# Side-chain swaps in a minibinder for an Agromyces NIPSNAP protein

The target is a NIPSNAP domain-containing protein from Agromyces.

Target sequence: MTVQLRRYEVGADRLDAFVVWWREHLVPARRAAGFEIEFACAVPASGEFVWAVSTPGGPDGFARAERVYVDSPERSAAMAALPAPIASGRVDAAITVTAGGPVRAERELRRARKPLLRKI

Starting binder sequence: MKKYKYELSITYVKDGKLKEYSEETPPTEEGLKELLKKLKKILEEAEYVESLNVVLLDPEDSE

In silico complex, binder last:
Amino acid sequence: MTVQLRRYEVGADRLDAFVVWWREHLVPARRAAGFEIEFACAVPASGEFVWAVSTPGGPDGFARAERVYVDSPERSAAMAALPAPIASGRVDAAITVTAGGPVRAERELRRARKPLLRKI
Amino acid sequence: MKKYKYELSITYVKDGKLKEYSEETPPTEEGLKELLKKLKKILEEAEYVESLNVVLLDPEDSE
Repeated sequence: MTVQLRRYEVGADRLDAFVVWWREHLVPARRAAGFEIEFACAVPASGEFVWAVSTPGGPDGFARAERVYVDSPERSAAMAALPAPIASGRVDAAITVTAGGPVRAERELRRARKPLLRKI
Repeated sequence: MKKYKYELSITYVKDGKLKEYSEETPPTEEGLKELLKKLKKILEEAEYVESLNVVLLDPEDSE
């Protein structure tokens, strides 16, 4: 299986609204593209939201599912429903982990520290 | 020889007490699944999470 860890700096005062949106919109959009949700955790003390998605098999299958997700109408609808204050939140990195060997994608994501909200 | 490893580090509250837990696992599918299984059990028990980190440790970063 291939797992991607996601960490968002949402902000403590926005975290509850983010979790509602995530549950109602983002989770169904990810599942429609073939992802499973491995875990999800709000961290109120730091205003962070940490979660992980997975696909069966290797990184190529994960990349195909990610392309389906990014281009999906479900994702587009989720982005349109995102409250504007949350849209200004910061996302530091996503870590992609592939079982069974060194994870080349993780090093690339660690170097590309861009806001991930545009790529949710 | 040096190896990649997964690391879980979590600080959380259970039964009104602050708990800390960390674990390192081999960079295998079995190691990742064990780490995720442990994390899920902790999250079911946790009343509040203070911090959570899940990372892959690169041998070059462990120096």

All structures and binding outcomes described here are computed predictions, not measurements.

## 1. Glu29Lys, Leu32Val, Leu43Phe and Asp58Glu

With these four swaps, the modelled interface deteriorates sharply, and the mutant cannot be placed reliably. In the starting binder's helix, Glu29 hydrogen-bonds to the backbone of target Met1, Leu32 rests against target Met1, Val3 and Val97, and Leu43 meets target Phe39 and Cys41. Loop residue Asp58 only grazes the target. Resizing the leucines may spoil their fit, but no swap is isolated.

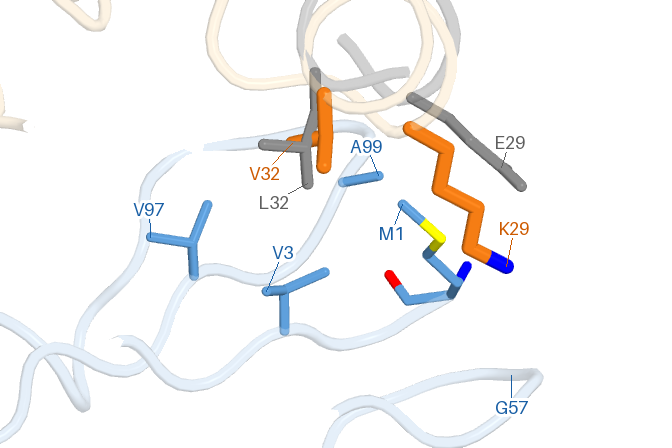
Leu32Val and Glu29Lys are overlaid on the earlier pose near target Met1, Val3, Val97 and Ala99, with old side chains gray, new ones orange and target residues blue. Dashes in these pictures mark polar contacts in a single prediction; the text follows the consensus of the predictions, so the two can differ.

## 2. Tyr48Glu

This mutant underperforms the running best in silico. Tyr48, on the binder's third strand, lies against target Pro44 and hydrogen-bonds to the backbone of target Ala45. Glutamate keeps no lasting contact and the binder shifts, suggesting that the ring helps hold this pose.

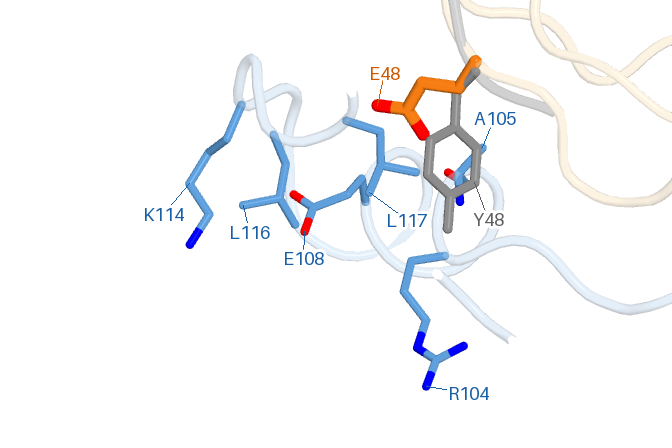
Tyr48Glu is shown near target Arg104, Glu108, Lys114 and Leu116, with the old binder overlaid on the new pose.

## 3. Tyr6Ile

The modelled interaction is essentially unchanged. Tyr6, on the binder's first strand, has no persistent target contact, whereas isoleucine reaches target Val97 in a shifted pose. This hydrophobic pairing brings no net gain, so the starting design remains the running best.

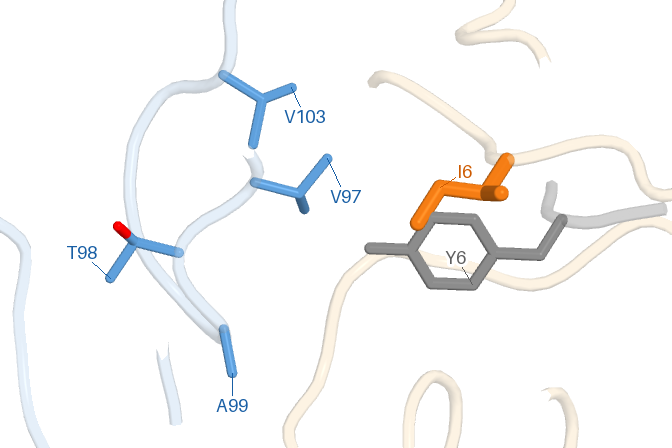
Tyr6Ile is shown beside target Val97, Thr98, Ala99 and Val103.

## 4. Leu36Met, Val49Met, Glu60Gln and Asp61Thr

The calculation strongly disfavors this combination and finds no dependable pose. Binder Leu36 normally contacts target Glu38 and Phe39, and binder Val49 contacts target Cys41, while the two loop residues contribute little contact. Flexible methionines may fit less snugly than branched side chains, although the effects cannot be separated.

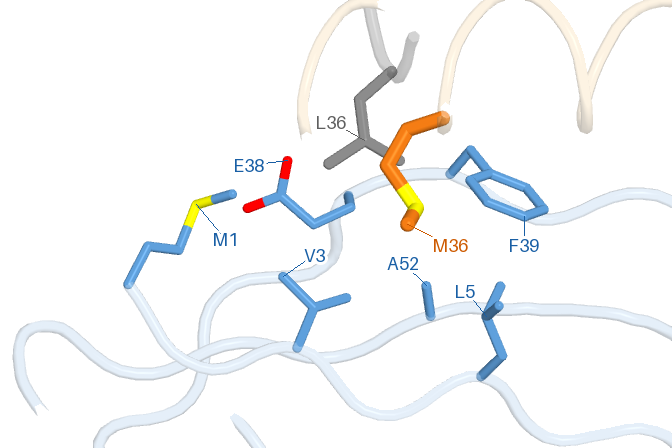
Leu36Met is shown among target Met1, Val3, Glu38 and Phe39.

## 5. Leu56Ile

The modelled interaction gets weaker. Leu56, on the binder's third strand, merely brushes target Arg110. In a shifted pose, isoleucine meets target Ile95, Val97 and Pro102, and binder Pro27 gains a backbone hydrogen bond with target Gly100. These apparently useful contacts leave the decline unexplained.

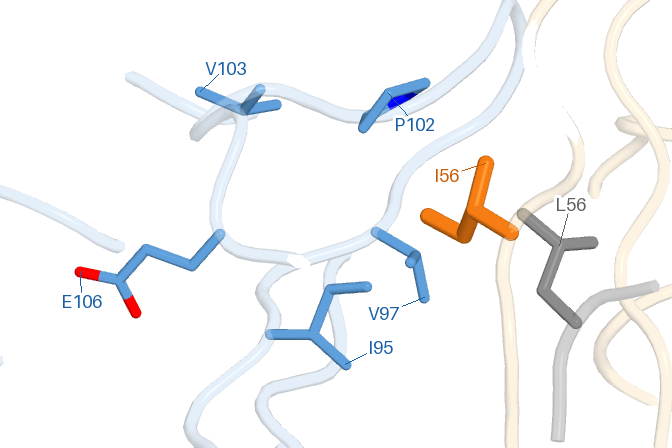
Leu56Ile is shown beside target Ile95, Val97 and Pro102.

## 6. Leu52Gln

This mutant underperforms badly in silico, with no trustworthy pose. Leu52, also on the third strand, nestles against target Cys41 and Val50 and makes a backbone hydrogen bond to target Arg7. Glutamine retains the backbone groups, so the likelier problem is a polar amide on a nonpolar surface.

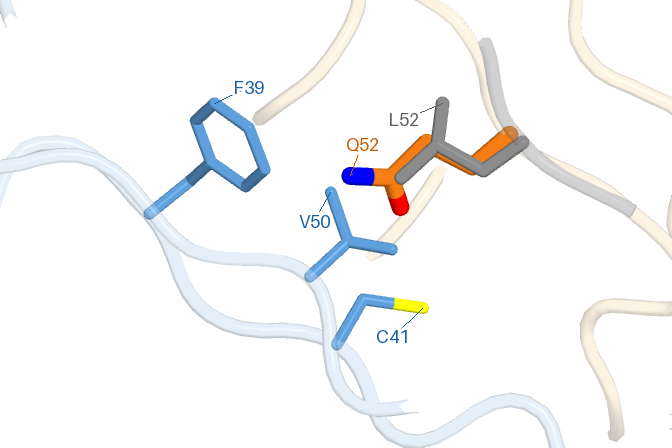
Leu52Gln is overlaid on the earlier pose near target Phe39, Cys41 and Val50.

## 7. Glu29Tyr, Lys33Met, Leu52Asp and Asn53Glu

The modelled interface deteriorates severely, leaving the binder's placement uncertain. In the running best, Glu29 and Lys33 engage target Met1, and Asn53 grazes target Arg7. Aspartate brings a charge to the nonpolar site of binder Leu52, a plausible cause given the glutamine result, though the other swaps may contribute.

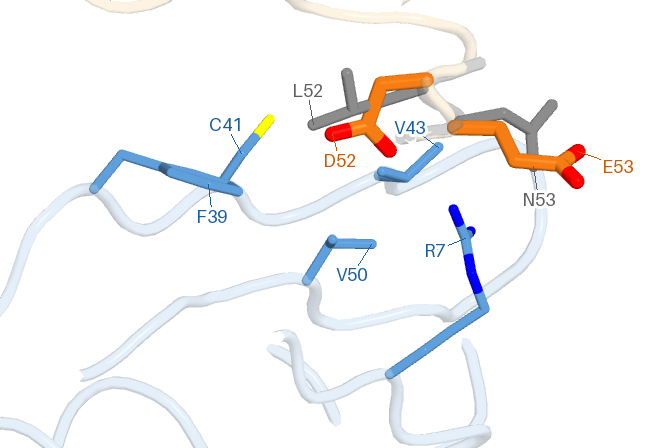
Leu52Asp and Asn53Glu are overlaid on the earlier pose near target Arg7, Cys41 and Val50.

## 8. Asn53Phe

The calculation disfavors this swap. The binder's strand residue trades its glancing contact with target Arg7 for packing against target Leu116 and Leu117, and the pose moves. The ring may draw the binder into a poorer arrangement, despite finding hydrophobic partners.

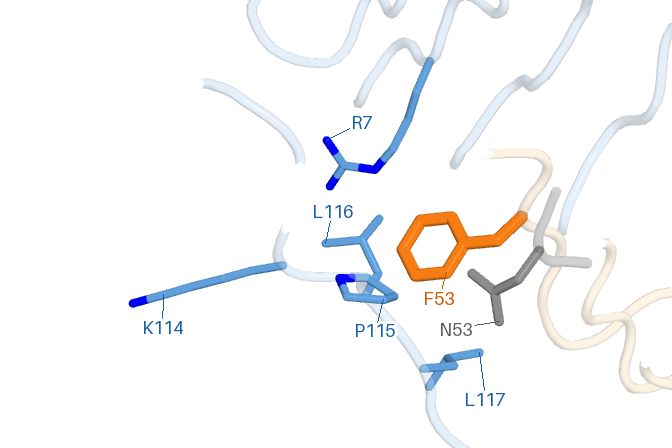
Asn53Phe is shown with target Arg7, Leu116 and Leu117.

## 9. Leu36Tyr

The modelled interaction gets much weaker, and no reliable pose emerges. Leu36 projects from the binder's helix onto target Glu38 and Phe39. Tyrosine's rigid, hydroxyl-bearing ring is probably too large for this space. Together with the failed methionine-containing mutant, this suggests that shape matters here.

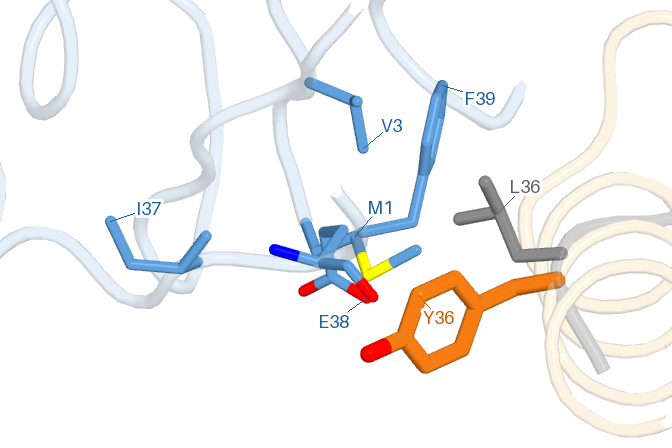
Leu36Tyr is overlaid on the earlier pose near target Met1, Val3, Glu38 and Phe39.

## 10. Leu43Asp

This swap is heavily disfavored by the calculation, which yields no credible pose. Binder Leu43 covers target Phe39 and Cys41 from the helix. The shorter aspartate would likely lose that packing and place a carboxylate where shedding water is costly.

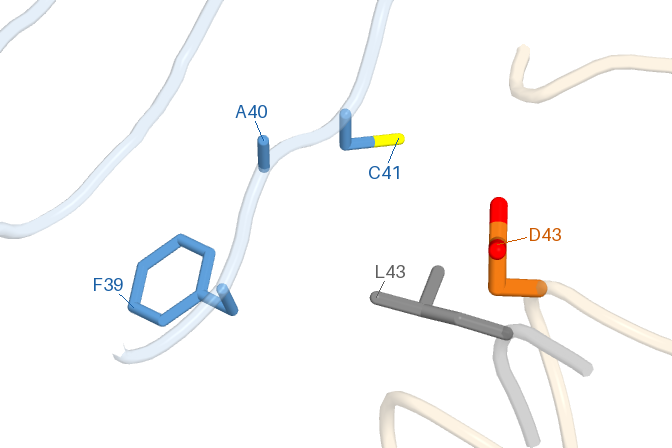
Leu43Asp is shown beside target Phe39, Ala40 and Cys41.

## 11. Tyr6Ile, Leu39Ile, Lys40Arg and Tyr48Glu

The modelled interface improves greatly, and this mutant becomes the running best, carrying all four swaps forward. In the binder's helix, Lys40 scarcely reached target Glu38, but arginine forms a salt bridge with it and hydrogen-bonds to its backbone. Binder Ile39 keeps leucine's contact with target Phe39, Ile6 meets target Val97, and Glu48 gives up tyrosine's contacts.

As the pose shifts, binder Tyr4, Pro27 and Leu32 gain contacts with target Val103, Gly100 and Ala99, respectively. Binder Leu32 leaves target Val3, and binder Leu52 leaves target Val50. Arginine's guanidinium offers an attractive explanation, since Tyr6Ile alone is neutral and Tyr48Glu alone is unfavorable. However, Leu39Ile or the combination could equally be responsible.

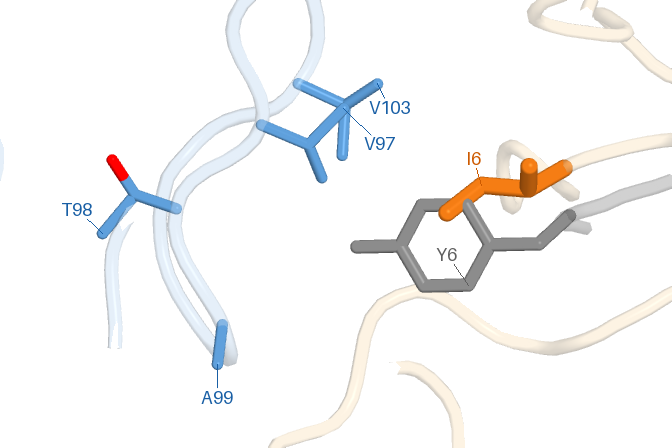
Tyr6Ile is shown near target Val97, Thr98, Ala99 and Val103.

## 12. Arg40Lys, Ser51Pro, Leu56Phe and Asp58Glu

This mutant greatly underperforms the new running best in silico and has no settled pose. Lysine removes the arginine that grips target Glu38, and phenylalanine enlarges a side chain now resting on target Ile95. Binder Ser51 and Asp58 only skim the target, but proline could distort the third strand. Any of these changes may contribute.

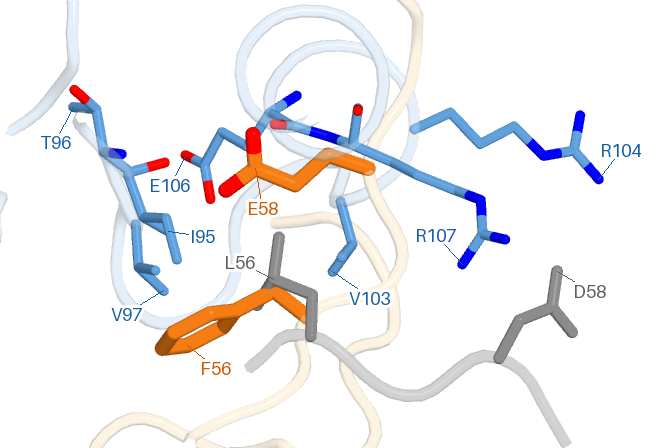
Leu56Phe and Asp58Glu are overlaid on the earlier pose near target Ile95, Val103 and Arg107.

## 13. Tyr4Val, Ile39Trp, Arg40Lys and Leu43Asp

The modelled interaction gets far weaker, with no reliable placement. The swaps alter binder residues contacting target Val103, Phe39, Glu38 and Cys41. Tryptophan may crowd target Phe39, and Leu43Asp is already damaging alone in the starting design, so this result cannot establish the value of binder Arg40.

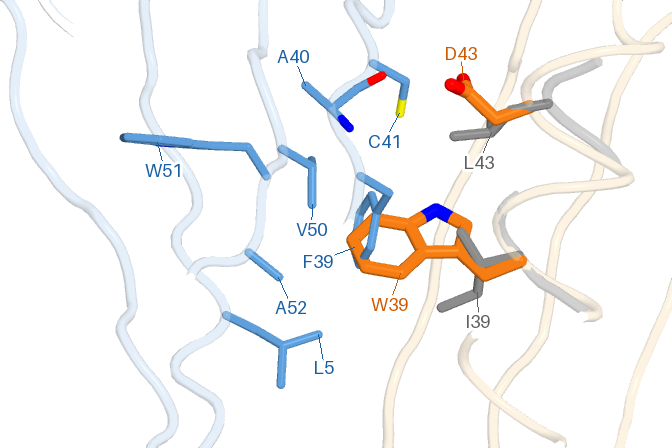
Leu43Asp and Ile39Trp are overlaid on the earlier pose near target Leu5, Phe39 and Cys41.

## 14. Val55Pro

The modelled interface deteriorates drastically, and the pose becomes uncertain. Binder Val55 makes only marginal contact with target Ile95, so lost packing explains little. Proline lacks an amide hydrogen and restricts the backbone, probably disturbing the strand that presents binder Val54 and Leu56.

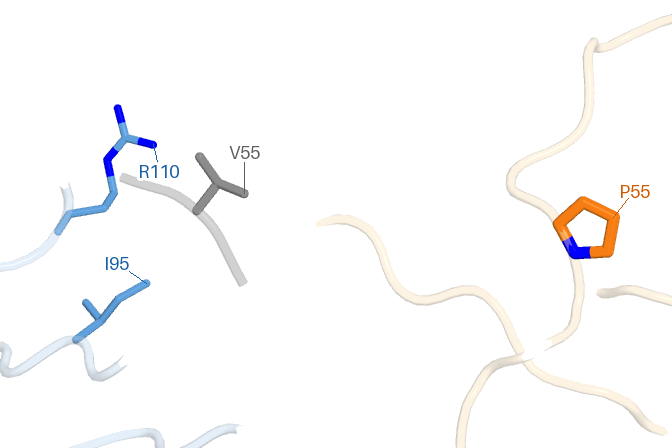
Val55Pro is overlaid on the earlier pose near target Ile95 and Arg110.

## 15. Pro27Val

The calculation favors this swap, which joins the running best. In the loop before the binder's helix, valine keeps the backbone hydrogen bond with target Gly100 but loses proline's contact with target Val103. Binder Glu29 also leaves target Ala99. These losses do not explain the gain, though a less constrained loop may settle more comfortably.

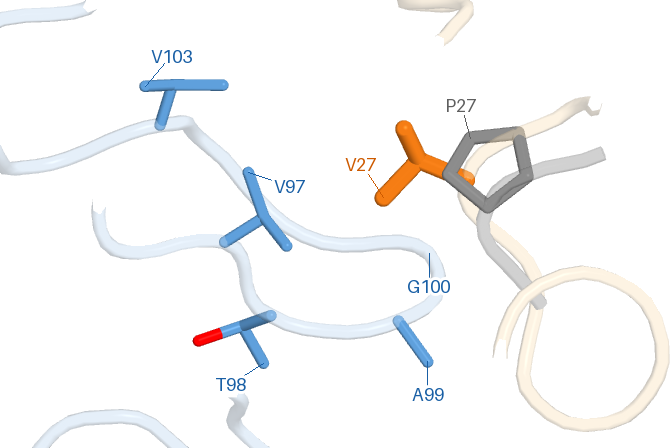
Pro27Val is shown near target Ala99, Gly100 and Val103.

## 16. Val54Leu

This mutant performs about as well as the running best in silico and is not carried forward. On the binder's third strand, leucine keeps valine's contact with target Leu5 and also reaches target Phe39. Binder Val27 and Leu52 pick up target Val97 and Phe39, respectively. The site apparently tolerates extra bulk without rewarding it.

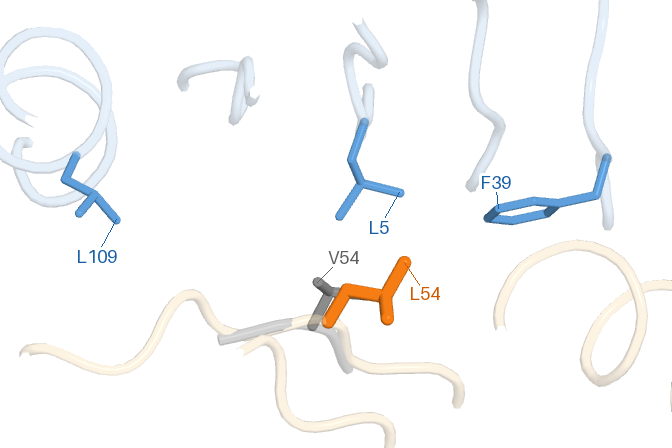
Val54Leu is shown beside target Leu5, Phe39 and Leu109.

## 17. Glu29Asp

The modelled interaction gets stronger, and the swap is kept. Near the start of the binder's helix, aspartate preserves the hydrogen bond to the backbone of target Met1 but loses glutamate's packing against that residue. Binder Tyr4 moves from target Val103 to Gly101 and Pro102, and binder Val27 gains target Gly101. Binder Leu32 and Leu56 lose target Ala99 and Val103, respectively. The shorter side chain may hold the same bond with less flexibility.

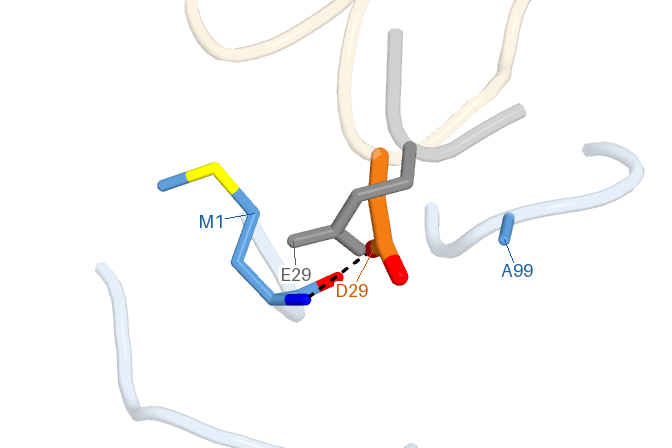
Glu29Asp is shown beside target Met1 and Ala99.

## The final design and the target's preferences

The best design overall carries Tyr6Ile, Pro27Val, Glu29Asp, Leu39Ile, Lys40Arg and Tyr48Glu. It far outperforms the starting binder in silico, and its interface is predicted with confidence.

Final binder sequence: MKKYKIELSITYVKDGKLKEYSEETPVTDEGLKELLKKIRKILEEAEEVESLNVVLLDPEDSE

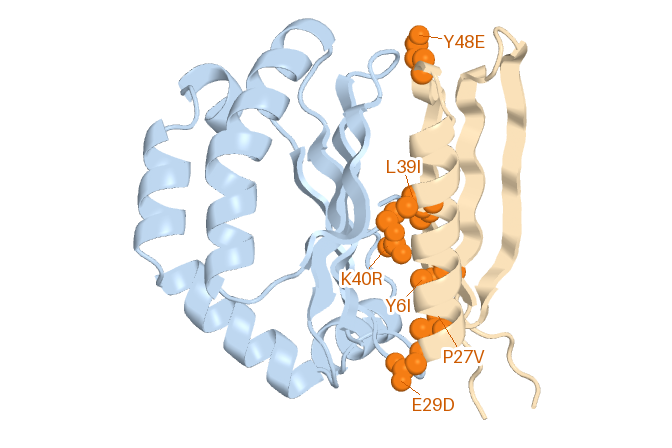
The final complex shows the target in pale blue, the binder in pale orange and the side chains that differ from the start as orange spheres.

The predictions favor an aliphatic binder face over the target's strands. Binder Leu36, Ile39 and Leu43 gather around target Phe39, while binder Leu43, Val49 and Leu52 cover target Cys41. Valine or leucine at binder position 54 serves target Leu5. Binder Leu32 reaches target Met1, Val97 and Thr98, and binder Leu56 meets target Ile95 and Pro102.

Around this core, the predictions favor a short acid at binder position 29 for the backbone of target Met1, and valine over proline at binder position 27 beside target Gly100. Binder Arg40 suits target Glu38, although its benefit is never isolated.

The calculations argue against polar side chains at binder positions 43 and 52, aromatic rings at 36 and 53, and proline in the third strand. Isoleucine at 56 and glutamate at 48 are also disfavored as lone swaps in the starting design. Added hydrophobic contact does not by itself improve predicted binding, which appears to depend more on preserving the fit around target Phe39 and Cys41.